# Minibinder variants against Listeria cobyric acid synthase

A phenylalanine in a loop near the target's C-terminus marked the binding site, a stretch of hydrophobic side chains bordered by acidic ones. The target was the GATase cobBQ-type domain of cobyric acid synthase from Listeria monocytogenes serovar 1/2a, and the binder was a 63-residue minibinder.

Target sequence: LLDIAIICLPRISNFTDFHSLEIQPEISLRYIRNLADFGKPDLVIIPGSKNTLEDMAFLEESGLKKAIQNFAENAGKVIGICGGYQMLGQKMLDPDQVESKQLEIAGLGLLDTETIFLDQKRTTQITGVTHSGEAVEGYEIHMGETKRGESTSPFCKIKAVNGNEETHQDGAISANKNIIGTYIHGIFDNDVF

Starting binder sequence: MTEEERLRREFVRYIKLAKGRNPQKHNELIFDFLFAVAYRGSGRGLELAKKLYEKAKRMAAEN

Predicted structure:
């Protein structure tokens, strides 16, 4: 079976993102909260969070931050969605204390990105193409802006927003392509059309 | 079991064979599999499953 470990963040959001994976007989999908349960997965997914900065502290305290970093350094594949994407970066800034009482916290350092949390939530329906040319659909939800540095590239190009032609880039992919971050929810279930 | 489901099952076997031997190939095949799952149960899903299965066979034969 394909072993997929989802990090069960205390403030995890959008549980339904993974339903399509849960129902596949070829997939062993497991939610992990403890270092002891980490194992040797084929894929680690860091989900969205209702409080990204506090859940980053959870990763530190649980030892999962170090486990994820070691996994990625040994060419393990990691996908971060929304808050999980924000955590993959170098730094997260919260100058207006939108997410927590902390103004700044270091991320996982797996992507050359920085996130600034903003007091506005943006939700849109999107279509586009991934870095490898595959069609992608879903909805974009985030409270912040993530800036890519020079050592990472966009994960996808958005081509339509709410049915209207509009282009922009989303997400980031590492140079060796094992680390992917995106603001797009629903990427594992594109059963439209 | 549909043809699409059979092809996805066979594709997972090639993913597992790549584990520990070729990390870049392993990661590429995982990503391809996730897209095949995303479009499951559609005409596009079947076409993706066929395409990716043949890709995995070629990649395995190259080793």
């Amino acid at each position: 079976l394909l072993d997929i470990a989802i990090i069960c963040l205390p403030r995890i959001s959008n549980f339904t993102d993974f339903h399509s994976l849960e129902i596949q007989p070829e997939i062993s999908l497991r939610y992990i909260r403890n270092l002891a349960d980490f194992g040797k997965p084929d894929l680690v997914i860091i989900p969205g969070s209702k409080n990204t900065l506090e859940d980053m502290a959870f990763l530190e305290e649980s030892g999962l931050k170090k486990a994820i970093q070691n996994f990625a350094e040994n060419a393990g594949k990691v996908i971060g969605i929304c808050g999980g994407y924000q955590m993959l970066g170098q730094k997260m800034l919260d100058p207006d204390q939108v997410e927590s009482k902390q103004l700044e916290i270091a991320g996982l350092g797996l992507l050359d990105t920085e996130t600034i949390f903003l007091d506005q939530k943006r939700t849109t329906q999107i279509t586009g193409v991934t870095h490898s040319g595959e069609a992608v659909e879903g909805y974009e939800i985030h409270m912040g802006e993530t800036k890519r540095g020079e050592s990472t590239s966009p994960f996808c190009k958005i081509k339509a927003v709410n049915g209207n032609e509009e282009t922009h880039q989303d997400g980031a992919i590492s140079a060796n392509k094992n680390i992917i971050g995106t603001y797009i929810h629903g990427i594992f279930d594109n059963d439209v059309f | 079991m549909t043809e699409e489901e059979r092809l996805r099952r066979e594709f997972v076997r090639y993913i597992k064979l790549a584990k520990g031997r070729n990390p870049q190939k392993h990661n590429e095949l995982i990503f391809d599999f996730l897209f095949a799952v995303a479009y499951r149960g559609s005409g596009r899903g079947l076409e993706l499953a066929k395409k990716l299965y043949e890709k995995a066979k070629r990649m395995a034969a190259e080793n």

In the starting model, binder helix 2 laid I30, F31, F33, L34, F35, V37 and A38 across the site, with L34 and A38 against that phenylalanine, target F188. Helix 1 ran past target L1, Q24, E26 and D42, and the loop after helix 2 reached target S20 and D189.

All structures and binding effects here were computed, so they are plausible guesses rather than measurements. Each design was compared with the parent sequence, meaning the best design up to that point.

## Design 1

Mutations: R8H, Q24N, R40I | predicted binding call: greatly weakened relative to the parent sequence.

In the parent, helix 1 residue R8 hydrogen-bonded to target Q24 and paired with target E26, while loop residue R40 paired with target D189. The binder's own Q24, in helix 2, only grazed target N176. The variant could not be placed reliably. Removing both arginines was a plausible cause, but the effects were not separable.

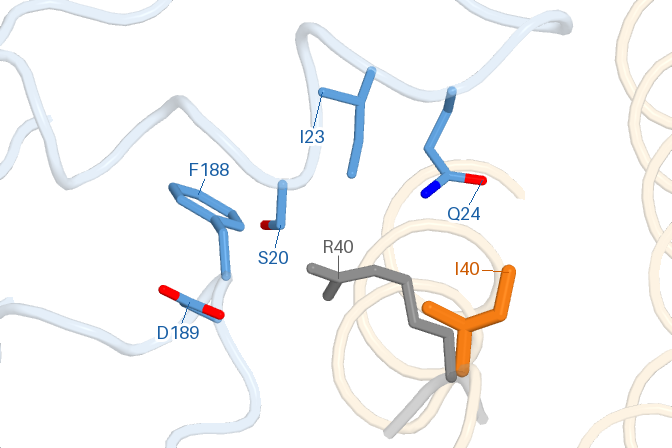
R40I near target S20 and D189, with the old side chain gray, the new one orange and target residues blue. In every panel, a dashed line is a polar contact in that particular model; some don't hold up in repeat predictions, and the text doesn't count them.

## Design 2

Looked at F33M. Predicted call: binding was about the same, and the parent sequence stayed.

In helix 2, F33 had rested against target L2, E26 and I27, whereas methionine reached only E26. Binder I15 picked up target L2 and binder L34 met target L21, which may have compensated for the missing ring.

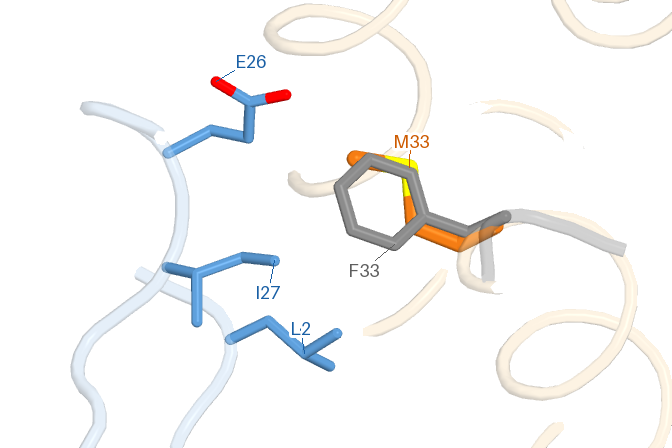
F33M beside target L2, E26 and I27.

## Design 3

Predicted affinity annotation (R40Y): a decline from the parent sequence.

The loop arginine had leaned on target S20 and formed a salt bridge with target D189. Tyrosine found no lasting contact, and the backbone hydrogen bond between binder A38 and target N190 also disappeared. A neutral ring apparently could not replace a long, positive side chain facing an aspartate.

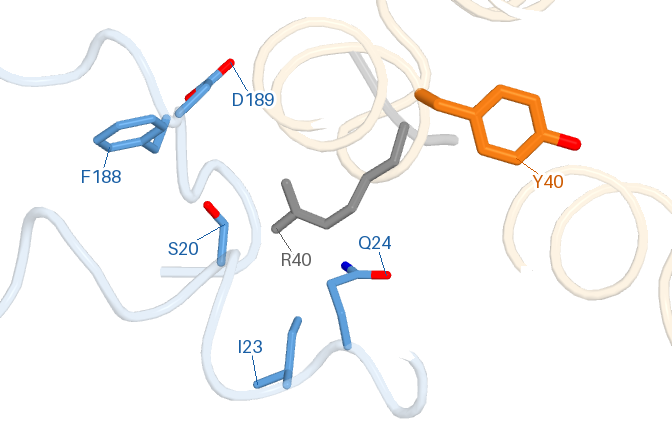
R40Y with target S20, F188 and D189.

## Design 4

The modeled complex suggested that N27Y loosened binding relative to the parent sequence.

N27, in helix 2, had hydrogen-bonded to the backbone of target A75. Tyrosine bonded to the target N176 backbone instead and spread over target K177 and N178. Meanwhile binder P23 left target A75, and binder I30 left target K77. The larger ring may have gained its contacts at its neighbors' expense.

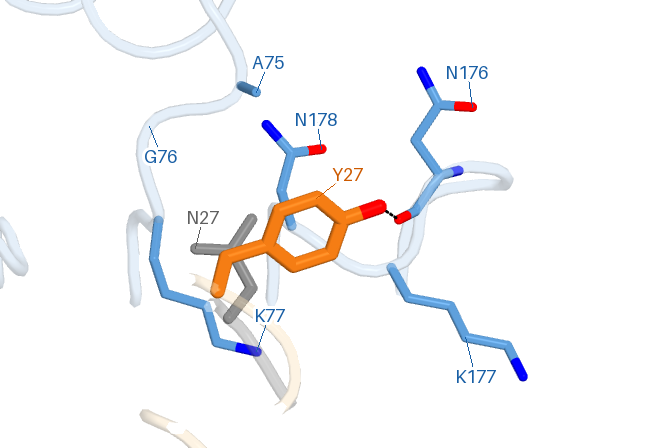
N27Y among target A75, K77, N176 and N178.

## Design 5

The predicted affinity of the D32Q variant came out ahead of the parent sequence, and the mutation was carried forward.

Neither side chain at this helix 2 position held a contact with the target, although binder F31 gained target E134 and binder F35 gained target V136. Removing a negative charge near an acidic surface may have eased repulsion.

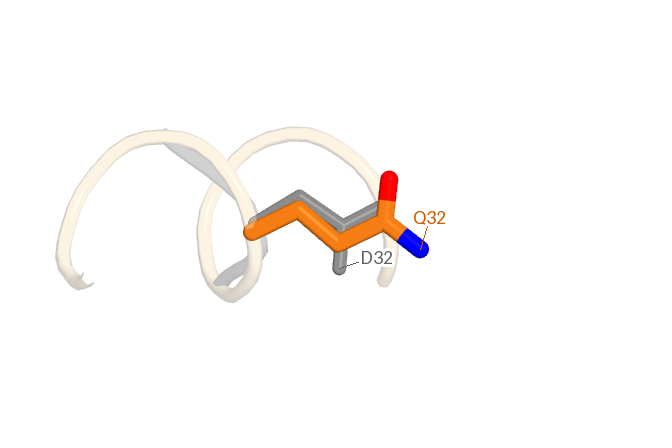
D32Q, with no target residue near enough to draw.

## Design 6

Mutations: R8K, K16I, F33H | predicted binding call: sharply weakened relative to the parent sequence.

Helix 1 residues R8 and K16 had formed salt bridges with target E26 and D42, respectively, and helix 2 residue F33 had covered target L2 and I27. No trustworthy pose emerged, so the contacts could not show which mutation did the damage.

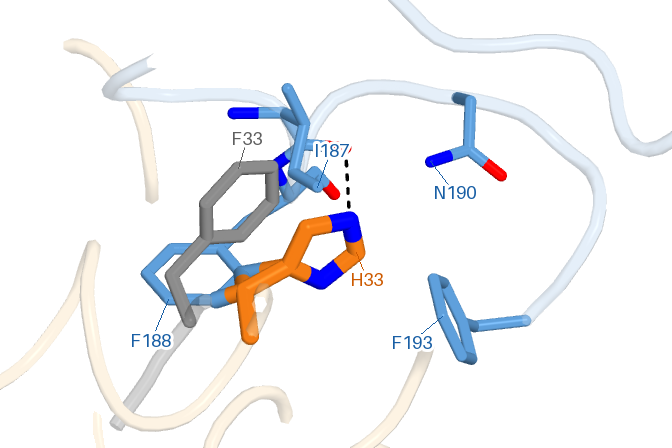
F33H near target I187, F188 and F193, with the old binder overlaid on the new pose.

## Design 7

Looked at V12K. Predicted call: it greatly reduced binding.

V12, in helix 1, had nestled against target L1, L2 and E26, which lysine only skimmed. Binder R8 and K16 also lost their hydrogen bonds to target Q24 and L1. Despite the nearby glutamate, this spot seemed to suit a compact hydrophobic side chain.

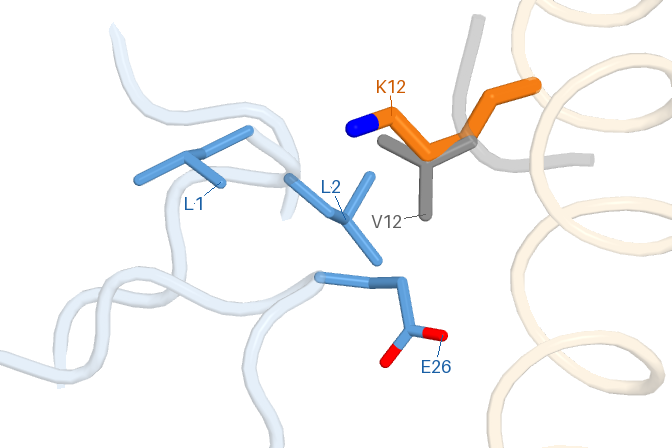
V12K beside target L1, L2 and E26.

## Design 8

Predicted affinity annotation (L29M, F35M, R40Y): a decline from the parent sequence.

In helix 2, position 29 had no stable target contact before or after. F35 had touched target T130, E134 and V136, and methionine kept only E134. Loop residue Y40 again lacked the salt bridge to target D189. Given design 3, that mutation might have been enough to explain the decline.

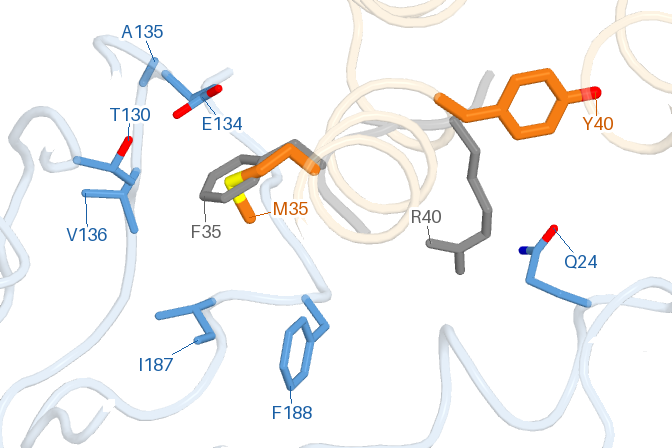
F35M and R40Y with target Q24, T130, E134 and V136.

## Design 9

The modeled complex suggested that P23I tightened binding relative to the parent sequence, so it was kept alongside D32Q.

Both proline and isoleucine touched target A75 from the start of helix 2. Binder I30 gained target L2 and binder V37 gained target L21, while binder K19 and H26 lost hydrogen bonds. Replacing the rigid proline may have let the helix settle better on the hydrophobic surface.

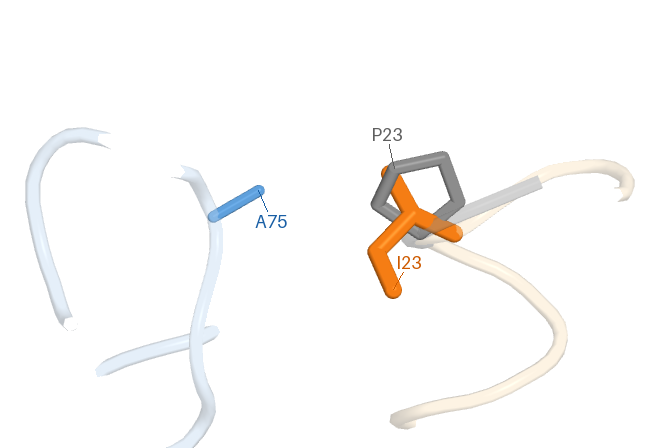
P23I beside target A75.

## Design 10

The predicted affinity of the K16Q, K25V, F35M variant came out behind the parent sequence.

In helix 1, Q16 kept the hydrogen bond to the target L1 backbone and replaced the salt bridge to target D42 with a hydrogen bond. In helix 2, position 25 stayed off the interface and M35 lost target T130 and V136. No single mutation could be blamed.

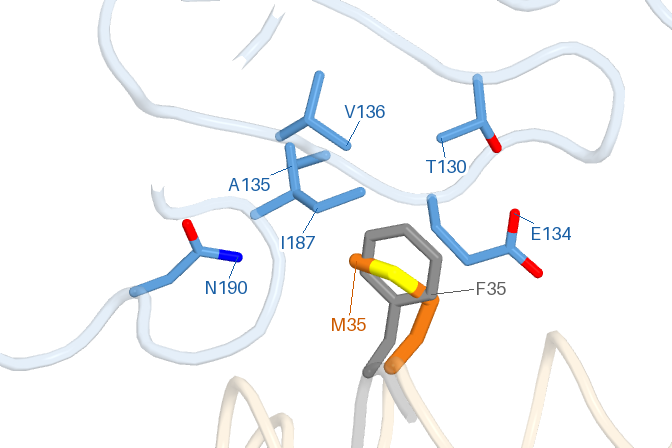
F35M near target T130, E134 and V136.

## Design 11

Mutation: K16Q | predicted binding call: greatly weakened relative to the parent sequence.

Glutamine hydrogen-bonded to target D42 and the L1 backbone, but lacked lysine's salt bridge and its packing against L1. Along helix 1, V12 lost target L1 and L2, and R8 lost its salt bridge to target E26. This wider loosening may have driven the drop. The contacts did not explain why design 10 suffered less.

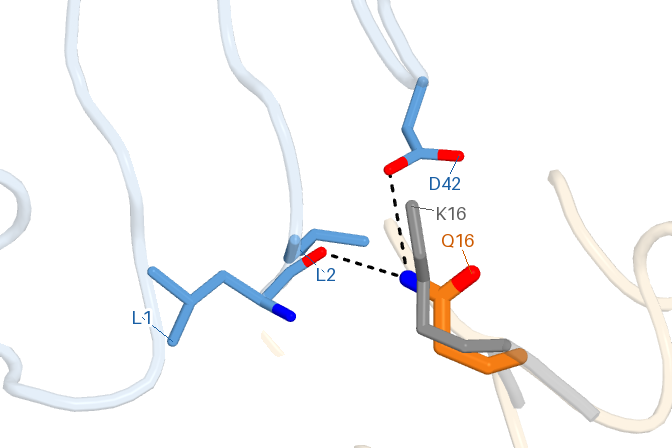
K16Q with target L1, L2 and D42.

## Design 12

Looked at F11I, K16Q and F35M together. Predicted call: binding hardly changed, and the parent sequence stayed.

Position 11, in helix 1, made no regular target contact with either side chain. Q16 bonded as before, M35 touched target E134 and F188, and binder H26 and I30 engaged target D42. Comparison with design 10 hinted that I11 helped accommodate Q16, although position 25 also differed.

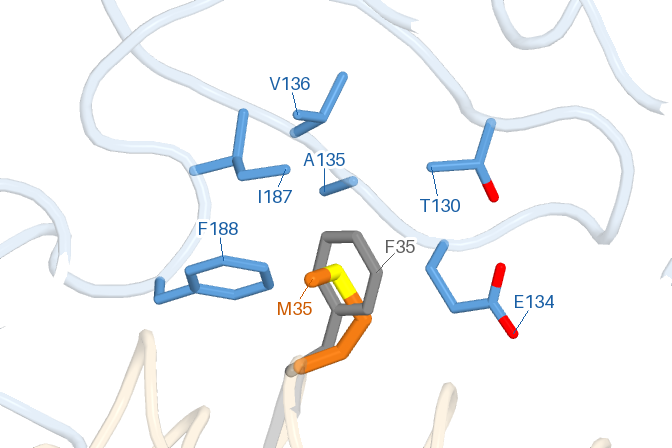
F35M among target E134, V136 and F188.

## Design 13

Predicted affinity annotation (N27I, F35M, Y39K): a decline from the parent sequence.

All three mutations lay in helix 2. I27 gave up the hydrogen bond to target A75, M35 reached target I187 and F193, and K39 bonded to the backbone of target D191 where tyrosine had bonded to A135. The binder shifted and helix 1 lost contacts with target L1, Q24 and E26, which perhaps outweighed the gains.

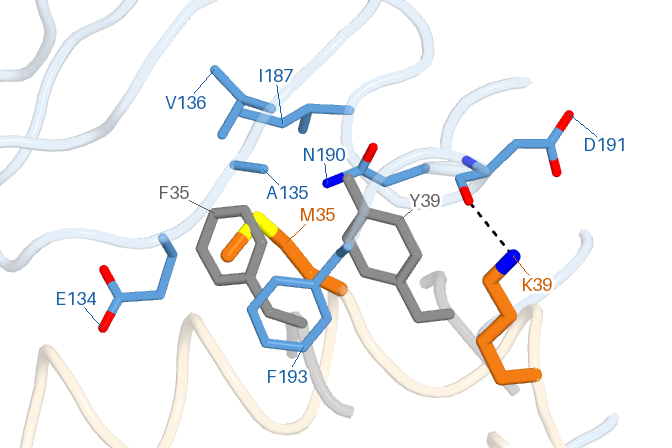
F35M and Y39K near target A135, I187, D191 and F193.

## Design 14

The modeled complex suggested that K16R left binding essentially unchanged from the parent sequence, and it was not kept.

Arginine preserved both the hydrogen bond and the packing between helix 1 and target L1, but formed no salt bridge with target D42. That bridge therefore seemed dispensable, and its loss alone was unlikely to explain design 11.

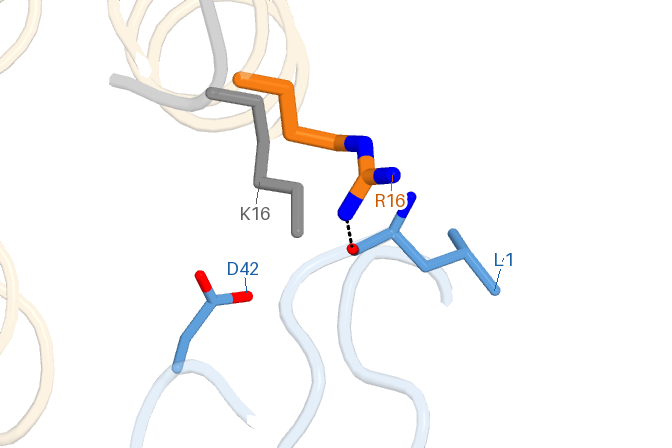
K16R beside target L1 and D42.

## Design 15

The predicted affinity of the R40I variant came out far behind the parent sequence.

Short and uncharged, isoleucine held neither target S20 nor D189. Over in helix 1, V12 also lost target L1 and L2, suggesting that the loop arginine steadied the binder well beyond its own contacts.

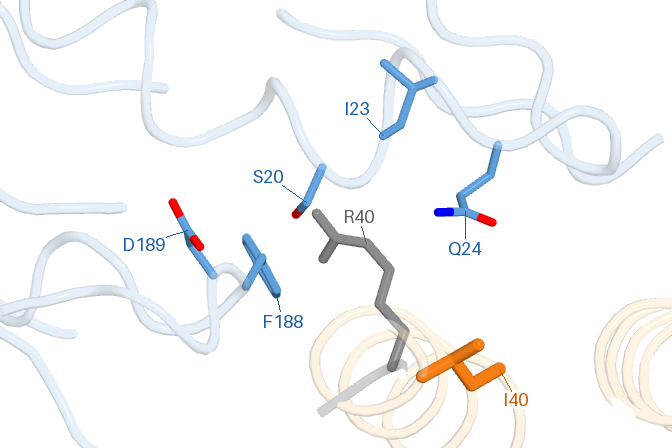
R40I with target S20, F188 and D189.

## Design 16

Mutation: R40Y | predicted binding call: greatly weakened relative to the parent sequence.

With D32Q and P23I now present, tyrosine still found no stable partner in place of target S20 and D189. Binder V12 and K16 lost contacts at the target's N-terminus too. Aromatic and aliphatic replacements both fell short, pointing to arginine's charge and reach.

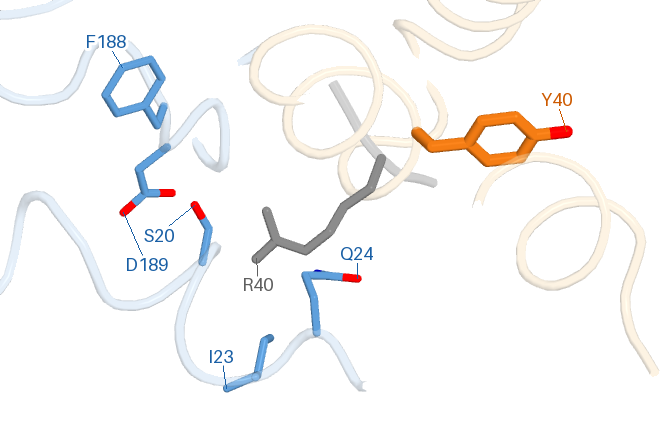
R40Y near target S20, Q24 and D189.

## Design 17

Looked at F11I, K16Q and A18V together. Predicted call: they enhanced binding, and all three entered the parent sequence.

Of these helix 1 positions, only 16 consistently met the target, with glutamine hydrogen-bonding to target D42 and the L1 backbone. Binder H26 and I30 gained contacts with D42, while R8 lost its salt bridge to target E26. Since K16Q alone had fared badly, I11 and V18 may have adjusted packing within the binder to suit it. Their separate contributions remained unknown.

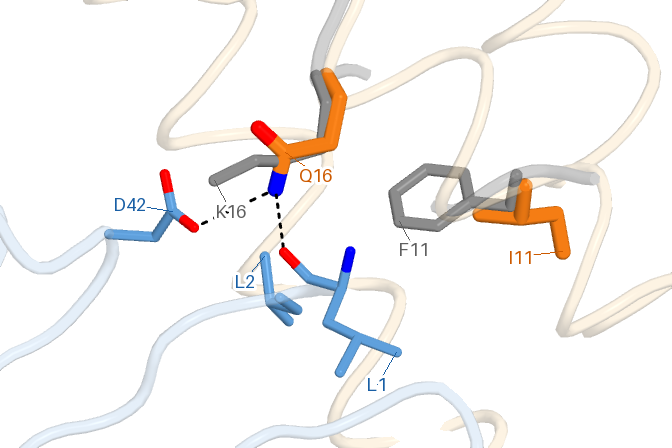
K16Q and F11I with target L1, L2 and D42.

## Design 18

Predicted affinity annotation (F31K): a steep decline from the parent sequence.

F31, in helix 2, had sat among target K77, T130, H131, E134, F155 and I180. Lysine added hydrogen bonds to target H131 and S132 and a salt bridge to E134, but lost T130 and F155. The polar gains probably could not repay the cost of burying a charge and removing the aromatic ring.

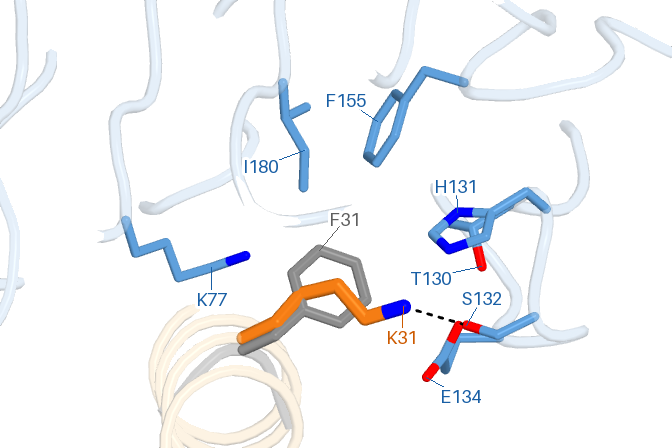
F31K among target H131, S132, E134, F155 and I180.

## Design 19

The modeling suggested that F31R, G41V and S42M together greatly loosened binding relative to the parent sequence.

Binder loop residues G41 and S42 had made no lasting target contact, and the variant gave no dependable pose. Another charge at helix 2 position 31 was a likely culprit, although losing the flexible glycine could also have disturbed the loop carrying R40.

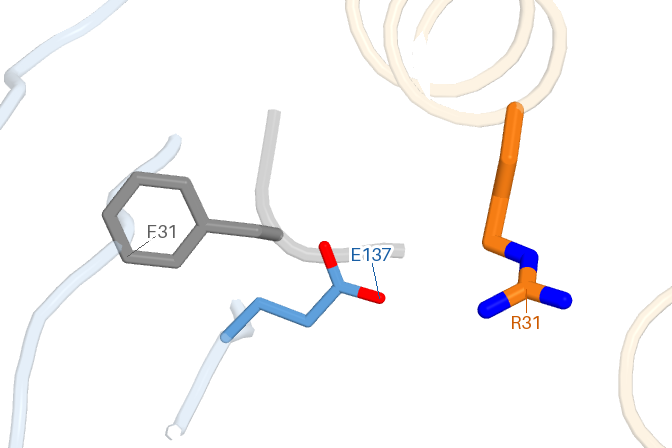
F31R near target E137, with the old binder overlaid on the new pose.

## Best design and target preferences

Design 17 was the best overall, with predicted binding far better than the start. It carried F11I, K16Q, A18V, P23I and D32Q.

Final binder sequence: MTEEERLRREIVRYIQLVKGRNIQKHNELIFQFLFAVAYRGSGRGLELAKKLYEKAKRMAAEN

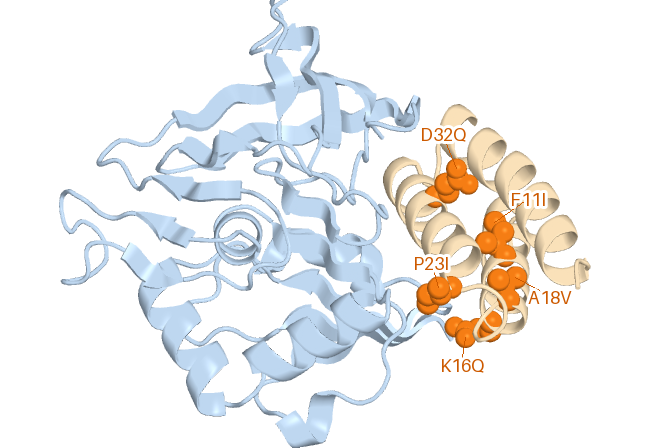
The final complex, with the target pale blue, the binder pale orange and side chains differing from the start as orange spheres.

The predictions favored a hydrophobic face on binder helix 2, with an aromatic ring at 31 against target F155 and I180, I30 against target L2 and L43, and L34 and A38 against target F188. Methionine was tolerated at 33, while its effect at 35 was never isolated. Isoleucine was preferred to proline at 23, and neutral glutamine to aspartate at 32.

Around that face, the models favored arginine at 40 for target D189, compact valine at 12 for target L1 and L2, and asparagine at 27 for the target A75 backbone. Position 16 hydrogen-bonded to the target L1 backbone as lysine, arginine or glutamine, but glutamine came out ahead only alongside I11 and V18.

The predictions argued against a charge at binder position 12 or 31, a bulky ring at 27, and a hydrophobic replacement for R40, even where the variant gained new contacts.